# Sequence changes in a nanobody designed against limonene-1,2-epoxide hydrolase

The target is bacterial limonene-1,2-epoxide hydrolase: MTDTKEASEKLVRDFLGSWQGRSLETICSGFADNAVYRNVPVKPIEGIAAIRAIFQAFLDAFSDAKLDILALAAEPGLVLVERIDYFTMTDGRKVVLPVTGVFEVNNGKITRFSDYFDLADFERQSGIKL

The starting nanobody, numbered sequentially along its chain, is: EVQLVESGGGLVQPGGSLRLSCAASGRTISDLSMAWFRQAPGQEREFVAGINGRIGIKLYADSVRGRFTNSRDNSKNTLYLQMNSLRAEDTAVYYCAAKDIDSGLTDLLGPEYYYWGQGTLVTVSS

Predicted complex (target, then binder):
Amino acid sequence: MTDTKEASEKLVRDFLGSWQGRSLETICSGFADNAVYRNVPVKPIEGIAAIRAIFQAFLDAFSDAKLDILALAAEPGLVLVERIDYFTMTDGRKVVLPVTGVFEVNNGKITRFSDYFDLADFERQSGIKL
Amino acid sequence: EVQLVESGGGLVQPGGSLRLSCAASGRTISDLSMAWFRQAPGQEREFVAGINGRIGIKLYADSVRGRFTNSRDNSKNTLYLQMNSLRAEDTAVYYCAAKDIDSGLTDLLGPEYYYWGQGTLVTVSS
Repeated sequence: MTDTKEASEKLVRDFLGSWQGRSLETICSGFADNAVYRNVPVKPIEGIAAIRAIFQAFLDAFSDAKLDILALAAEPGLVLVERIDYFTMTDGRKVVLPVTGVFEVNNGKITRFSDYFDLADFERQSGIKL
Repeated sequence: EVQLVESGGGLVQPGGSLRLSCAASGRTISDLSMAWFRQAPGQEREFVAGINGRIGIKLYADSVRGRFTNSRDNSKNTLYLQMNSLRAEDTAVYYCAAKDIDSGLTDLLGPEYYYWGQGTLVTVSS
């Protein structure tokens, strides 16, 4: 089945928007079992089980998350997104992080998700070491 | 040069608890990222829980979150896994593993664990 531009864009927009709902099942629902997730400054995470573990760790660390899309370009099976991520940490700190993400989509599922951002800026604002 | 020795496995009824220990020698555990893995018969080895020795960041597999707690005692150079609300599917050989600290949260799931214990069997059966 061909992943259209429109279907790929919708899948990615749904994923990014789902973080405010704080449901791990919803957040992960768009991912393939063998997906590769990478915060590009650090090593990739392979497979849905590992991705779920990392996403749950983020949900535990953030009391709120909003991923605000600034620009998006889509092709069949490929979506590039410029966004600003707004996190509130459980201790009340606020994080504002510009991020660019690359998504590959195959057979209606995200197979690759790579985020590019300033690691030092994220770690300084959030207190998290990736 | 790092030796890891697991203990605390055994037979327990469903809903019961066990505490596993992993005594480390050769290096201080505050300089290591350490994790528990498990392997049931006929299954692939899977990550259970990890802890970064320097920062204390913890990570859990979805299947054990809320039931298992990873911790450490630096004075005894020992990593612990408290396992509560045990289920039949938790039956496995549990392995302690360690590697040099490279990064934080995401490094705990990497495949590059260099030091491994011999394992301790946990059987959950009525």

All structures and binding outcomes described here are predicted by a computer model rather than measured.

## Ile55Leu

Here Ile55Leu is predicted to keep binding roughly steady. In the binder's CDR2, isoleucine rests against target Lys129, whereas leucine only grazes Gly127 and Ile128. Binder Gly104 loses its backbone hydrogen bond with target Leu130, while binder Asp102 gains one to Lys129. The starting design remains the parent sequence.

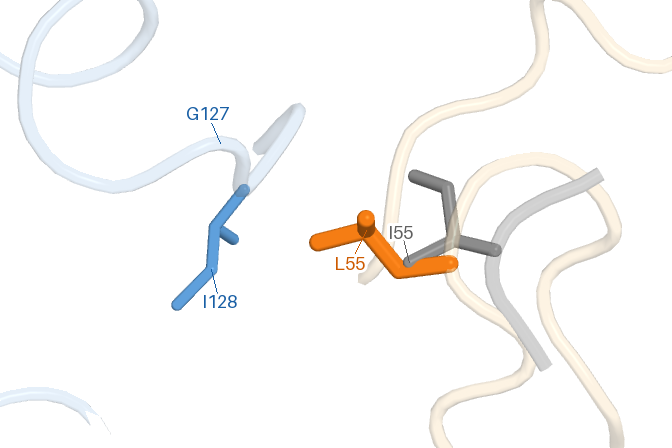
Ile55Leu beside target Gly127 and Ile128, with the old side chain gray, the new one orange and target residues blue. The close-ups each come from a single predicted structure, whose polar contacts are dashed; the text follows the consensus of the predictions, so the two can differ.

## Ser103Asn

Modelling Ser103Asn suggests poorer binding to the target. This CDR3 serine makes only light contact with target Leu130, and the asparagine variant cannot be placed reliably on the target. So slight a contact does not explain the loss, and serine is kept.

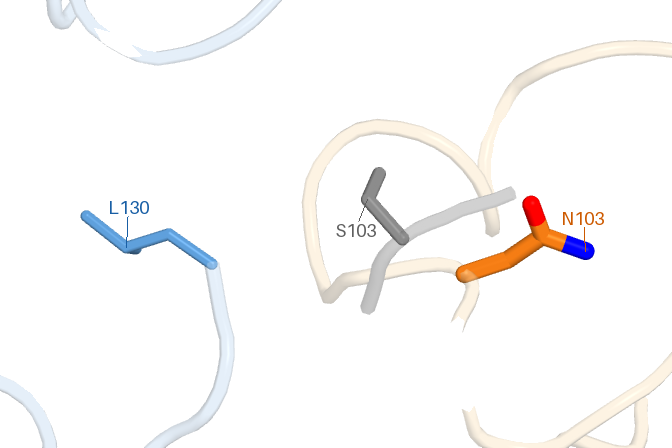
Ser103Asn beside target Leu130.

## Leu105Phe

The Leu105Phe variant is expected to be far less able to bind. The CDR3 leucine sits against Ile54, Ala57 and Phe58 on a target helix, while its backbone hydrogen-bonds to Lys129 and Leu130 at the target's C-terminus. Phenylalanine yields no dependable complex. Although also hydrophobic, its rigid ring is probably too bulky for this space.

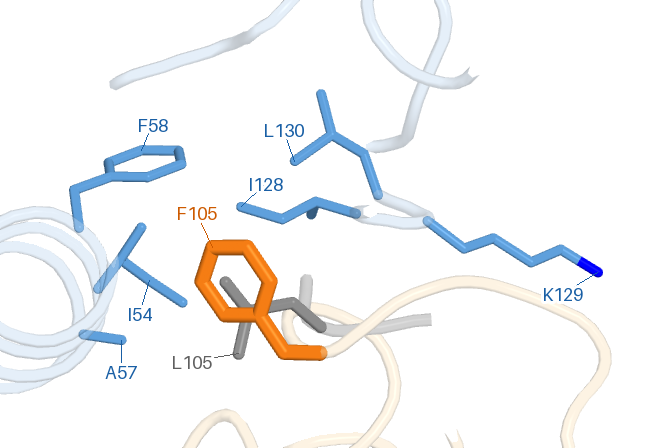
Leu105Phe with target Ile54, Ala57, Phe58 and Ile128 to Leu130.

## Leu109Arg

After Leu109Arg, the binder is predicted to hold the target much more loosely than the parent sequence does. Leu109, in CDR3, covers a nonpolar patch formed by target Ile45, Ala50 and Ile54. The variant has no well-defined binding mode, plausibly because arginine brings a charge to a surface that cannot compensate for its loss of water.

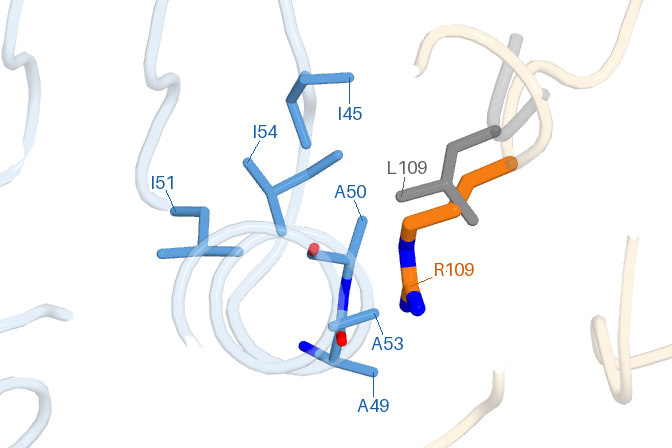
Leu109Arg superimposed on the parent complex, near target Ile45, Ala50 and Ile54.

## Gly104Pro

In the Gly104Pro variant, computed binding is far weaker than in the parent sequence. Glycine shares a backbone hydrogen bond with target Leu130, and with proline the binder's placement becomes uncertain. Ile55Leu loses that bond without penalty, so the likelier cause is that proline's ring crowds or reshapes this part of CDR3.

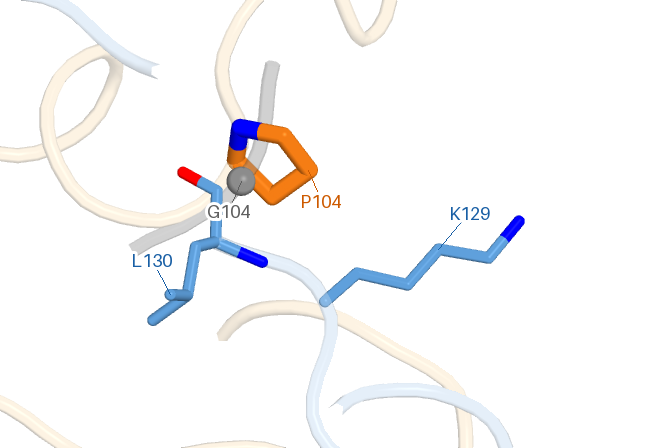
Gly104Pro beside target Lys129 and Leu130.

## Leu105Ala

Here Leu105Ala lowers predicted binding. No reliable complex emerges, but a methyl group presumably cannot replace leucine's contact with target Ile54, Ala57 and Phe58. Taken with the phenylalanine result, this points to a site suited to a side chain of intermediate size.

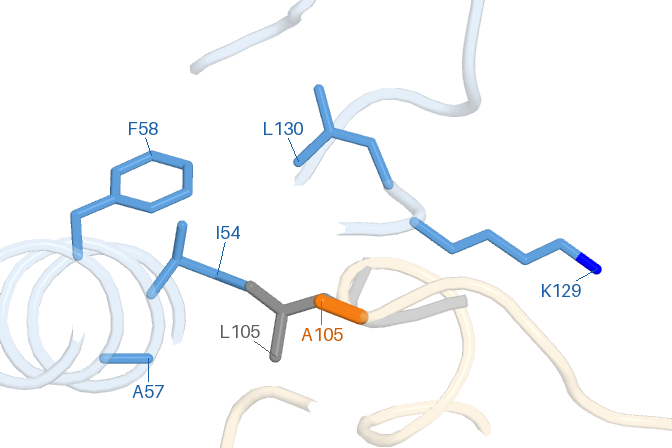
Leu105Ala with target Ile54, Ala57, Phe58, Lys129 and Leu130.

## Leu105Phe+Leu109Ile

Modelling Leu105Phe+Leu109Ile suggests poorer binding than that of the parent sequence. Both leucines contact target Ile54 and its surroundings, and neither replacement can be located with confidence. The loss is smaller than with Leu105Phe alone, so isoleucine may soften that penalty, though the contacts do not show how.

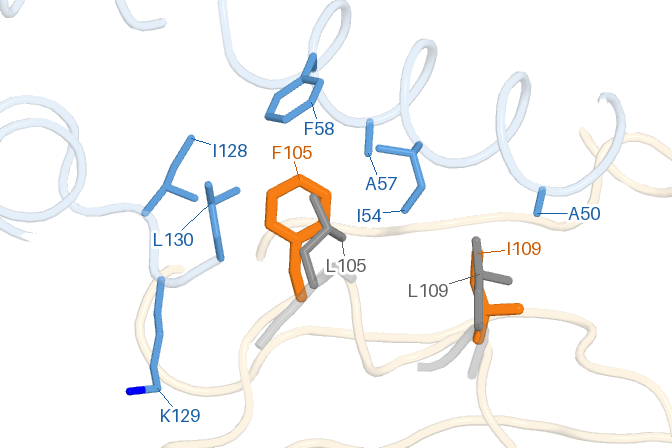
Leu105Phe+Leu109Ile with target residues including Ala50, Ile54, Phe58 and Leu130.

## Ile57Lys

The Ile57Lys change is expected to leave the binder less able to bind. The CDR2 isoleucine just brushes target Lys129, and the variant's contacts are uncertain. Repulsion between the two lysines is one possible explanation.

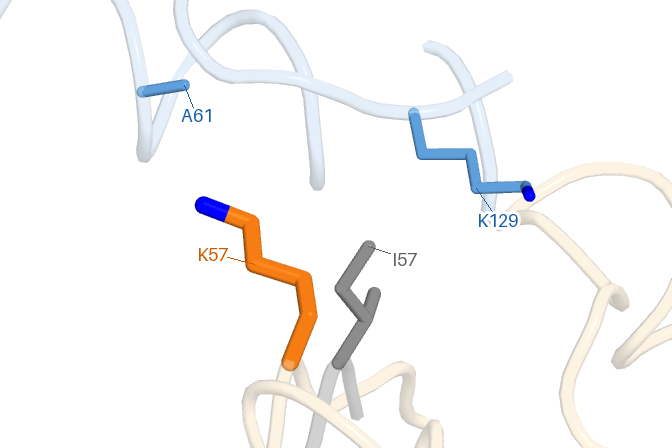
Ile57Lys near target Ala61 and Lys129.

## Leu109Trp+Glu112Tyr

After Leu109Trp+Glu112Tyr, the modelled binder holds on about as tightly as the parent sequence does. Tryptophan keeps contact with target Ala50 but exchanges Ile45 and Ile54 for Ala49 and Ala53. Tyrosine gives up the glutamate's salt bridge to target Lys43 and finds no lasting partner, and binder Gly104 loses its hydrogen bond. Position 109 appears to accommodate a large hydrophobic group along the helix surface, at least in this pairing. Neither change is retained.

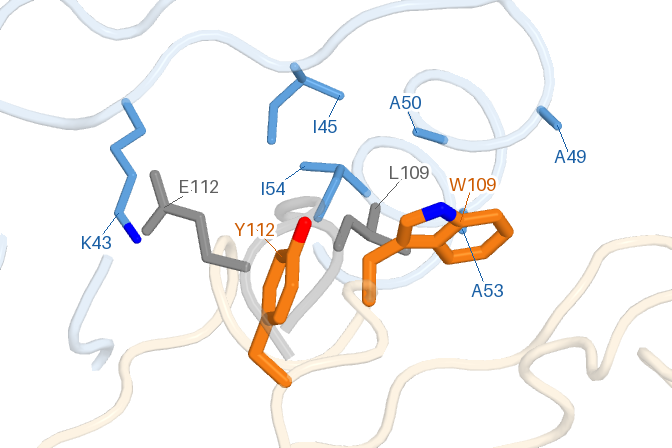
Leu109Trp+Glu112Tyr with target Lys43, Ile45, Ala49, Ala50, Ala53 and Ile54.

## Leu59Lys

In the Leu59Lys variant, the predicted association is much weaker than in the parent sequence. Binder Leu59, in CDR2, lies against Ala53 and Ile54 of the target helix, and lysine leaves no convincing bound arrangement. As with Leu109Arg, a charge over this nonpolar face is the probable liability.

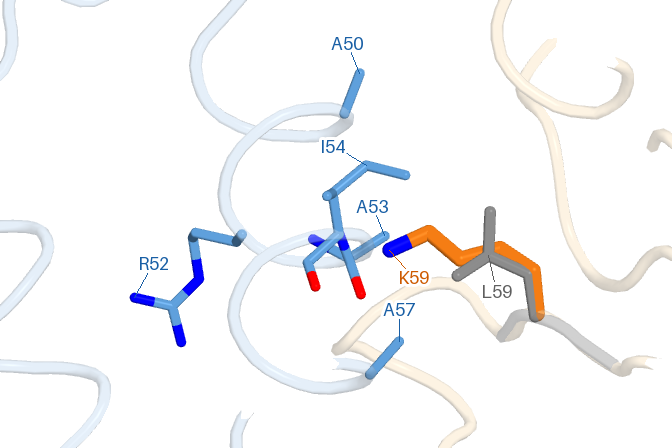
Leu59Lys superimposed on the parent complex, near target Arg52, Ala53 and Ile54.

## Ile55Met+Gly104Pro

Here Ile55Met+Gly104Pro sharply lowers predicted binding. The original residues contact target Lys129 and Leu130, respectively, while the variant cannot be positioned reliably. Proline alone causes a large loss, and methionine does not rescue it.

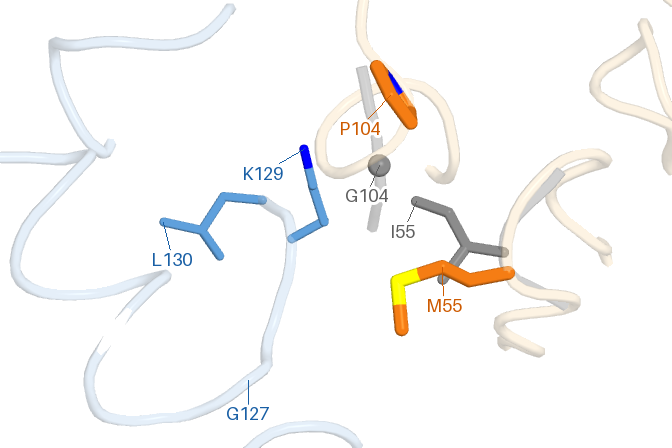
Ile55Met+Gly104Pro superimposed on the parent complex, near target Gly127, Lys129 and Leu130.

## Gly56Asp

Modelling Gly56Asp suggests essentially unchanged binding. Neither residue at this CDR2 position touches the target consistently. The salt bridge from binder Glu112 to target Lys43 disappears, which again suggests that it is dispensable. The starting design is still the parent sequence.

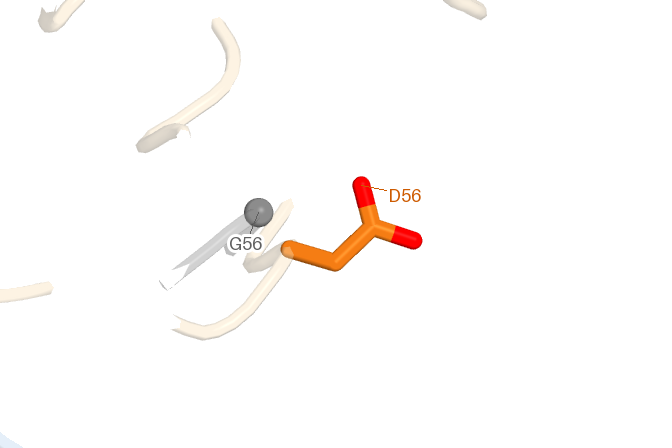
Gly56Asp, with no target residue near enough to be shown.

## Ser103Leu

The Ser103Leu variant is expected to be better able to bind, and it becomes the parent sequence. Leucine merely grazes target Lys129, much as serine grazes Leu130, but contacts shift elsewhere. Binder Asp102 gains a backbone hydrogen bond to Lys129. Binder Arg65 trades its salt bridge with target Asp60 for a hydrogen bond to Gln56 and approaches the similarly charged Arg52. Binder Gly104 loses its bond with target Leu130, and binder Thr106 its contact with Val42. These mixed shifts offer no clear explanation for the gain.

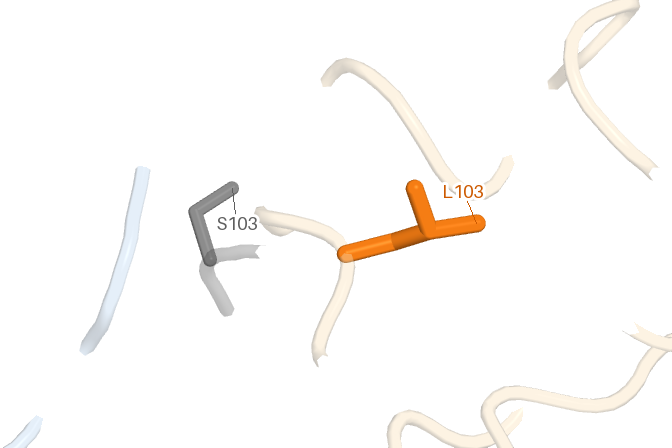
Ser103Leu, with the previous binder overlaid on the new complex and no target residue near enough to be shown.

## Ile55Val

After Ile55Val, the binder is predicted to hold on about as tightly as the parent sequence does. Isoleucine now lies against target Gly127, which the shorter valine scarcely reaches. That contact seems to contribute little, and isoleucine stays.

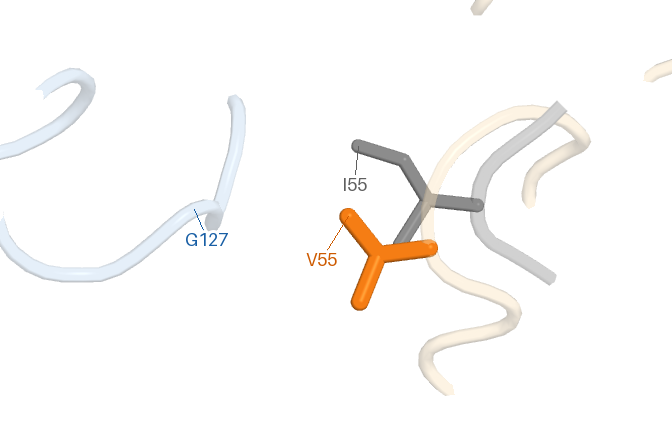
Ile55Val beside target Gly127.

## Leu105Asn

In the Leu105Asn variant, computed binding is far weaker than in the parent sequence. Leucine here nestles among target Ile54, Ala57, Phe58 and Leu130, with its backbone bonds to the C-terminus intact. Asparagine gives no trustworthy complex. Because it is similar in size but polar, the site appears to need hydrophobic character as well as fit.

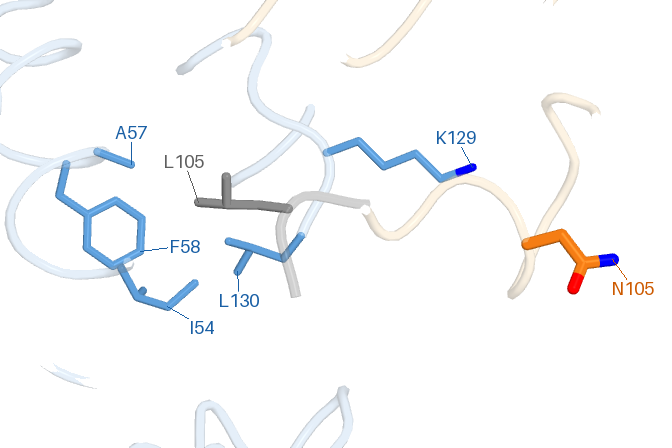
Leu105Asn superimposed on the parent complex, with target Ile54, Ala57, Phe58, Lys129 and Leu130.

## Thr106Phe

Here Thr106Phe raises predicted binding and joins Leu103 in the parent sequence. The CDR3 threonine contacts target Lys43 and Ile45 and hydrogen-bonds to the backbone of Leu130. Phenylalanine gives up the side-chain hydrogen bond but keeps the one between backbones. Its ring reaches target Tyr37 and Asn39 on a strand, Val42 and Ile45 in a loop, Ile54 and Phe58 on the helix, and Leu130. Framework Asp62 also gains contact with target Ala49. The ring probably fills a largely hydrophobic pocket that threonine leaves partly empty.

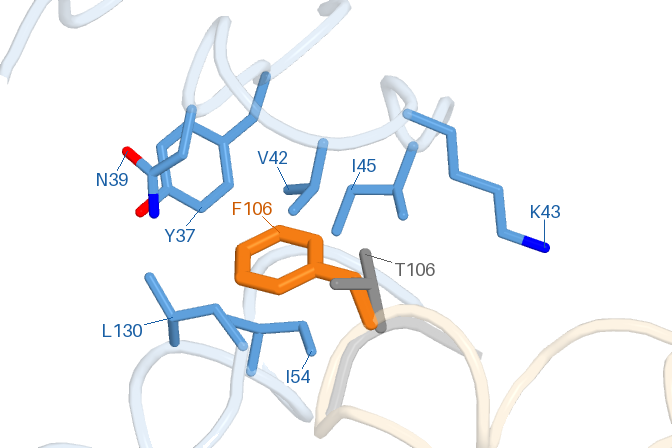
Thr106Phe with target Tyr37, Asn39, Val42, Lys43, Ile45, Ile54 and Leu130.

## Leu103Arg+Glu112Asp

Modelling Leu103Arg+Glu112Asp suggests better binding, and both changes enter the parent sequence. Where leucine only brushes target Lys129, arginine forms a salt bridge with Glu123, despite lying near the positive charge of Lys129. The shorter aspartate loses the bridge to target Lys43 and has no persistent contact.

Elsewhere, binder Ile55 gains contact with target Lys129, and binder Leu109 with Ile45 and Ala50. Binder Asp62 leaves target Ala49, and binder Asp107 loses its own bridge to Lys43. The new charge pair is a plausible contributor, but neither change is tested alone, so the gain belongs to the combination.

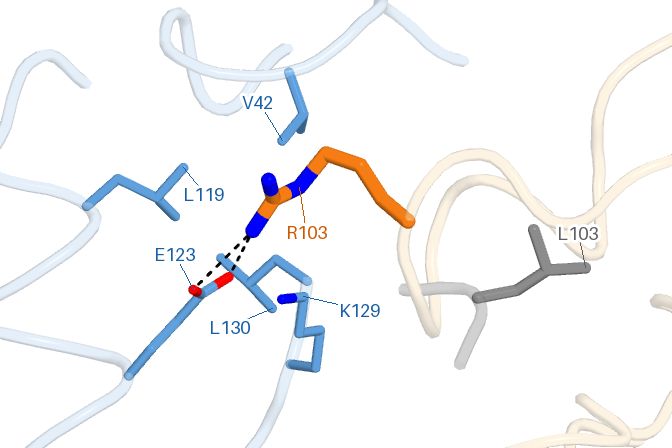
Leu103Arg with target Val42, Leu119, Glu123, Lys129 and Leu130.

## Ile55Leu in the updated parent sequence

The Ile55Leu change is expected to leave this binder about as able to bind as before. Both isomers rest against target Lys129, so their branching seems to matter little. Isoleucine is retained.

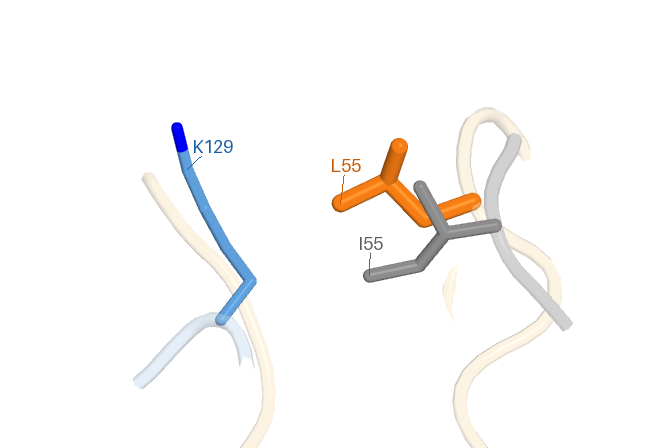
Ile55Leu beside target Lys129.

## Ser103Arg+Thr106Phe+Glu112Asp

The best design overall carries these three changes and is predicted to bind far better than the starting nanobody, with a confidently modelled interface.

Its sequence is: EVQLVESGGGLVQPGGSLRLSCAASGRTISDLSMAWFRQAPGQEREFVAGINGRIGIKLYADSVRGRFTNSRDNSKNTLYLQMNSLRAEDTAVYYCAAKDIDRGLFDLLGPDYYYWGQGTLVTVSS

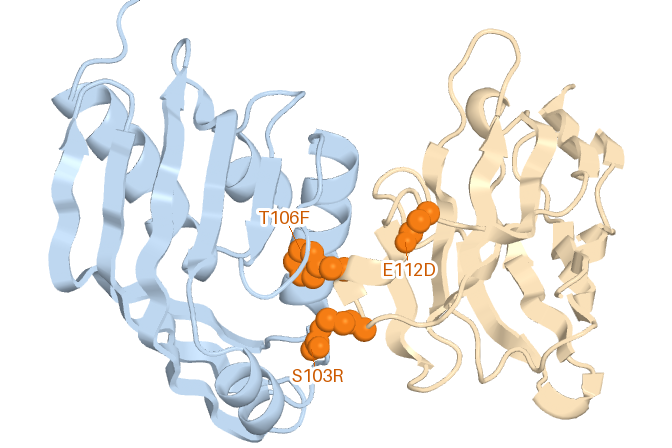
The final complex, with the target pale blue, the binder pale orange and the side chains changed from the start as orange spheres.

The predictions favor a binder with a hydrophobic core centered on target Ile54. Binder position 106 does best with an aromatic ring reaching toward target Tyr37 and Phe58. Position 105 calls for a medium-sized aliphatic side chain, with leucine outperforming the smaller, larger and polar replacements tried. The backbones of both residues hydrogen-bond to the target's C-terminus. Binder Leu59 and Leu109 cover the adjoining nonpolar surface, and position 109 appears more tolerant of bulk than 105.

Around this core, the favored design pairs binder Arg103 with target Glu123, and framework Asp62 and Arg65 with target Arg52 and Asp60, although no variant isolates these bridges. Pairing with target Lys43 seems optional, and there is little response to aliphatic exchanges at binder position 55 or to aspartate at 56. The predictions argue against positive charges at binder positions 57, 59 and 109, asparagine at 103, proline at 104, and replacing the leucine at 105.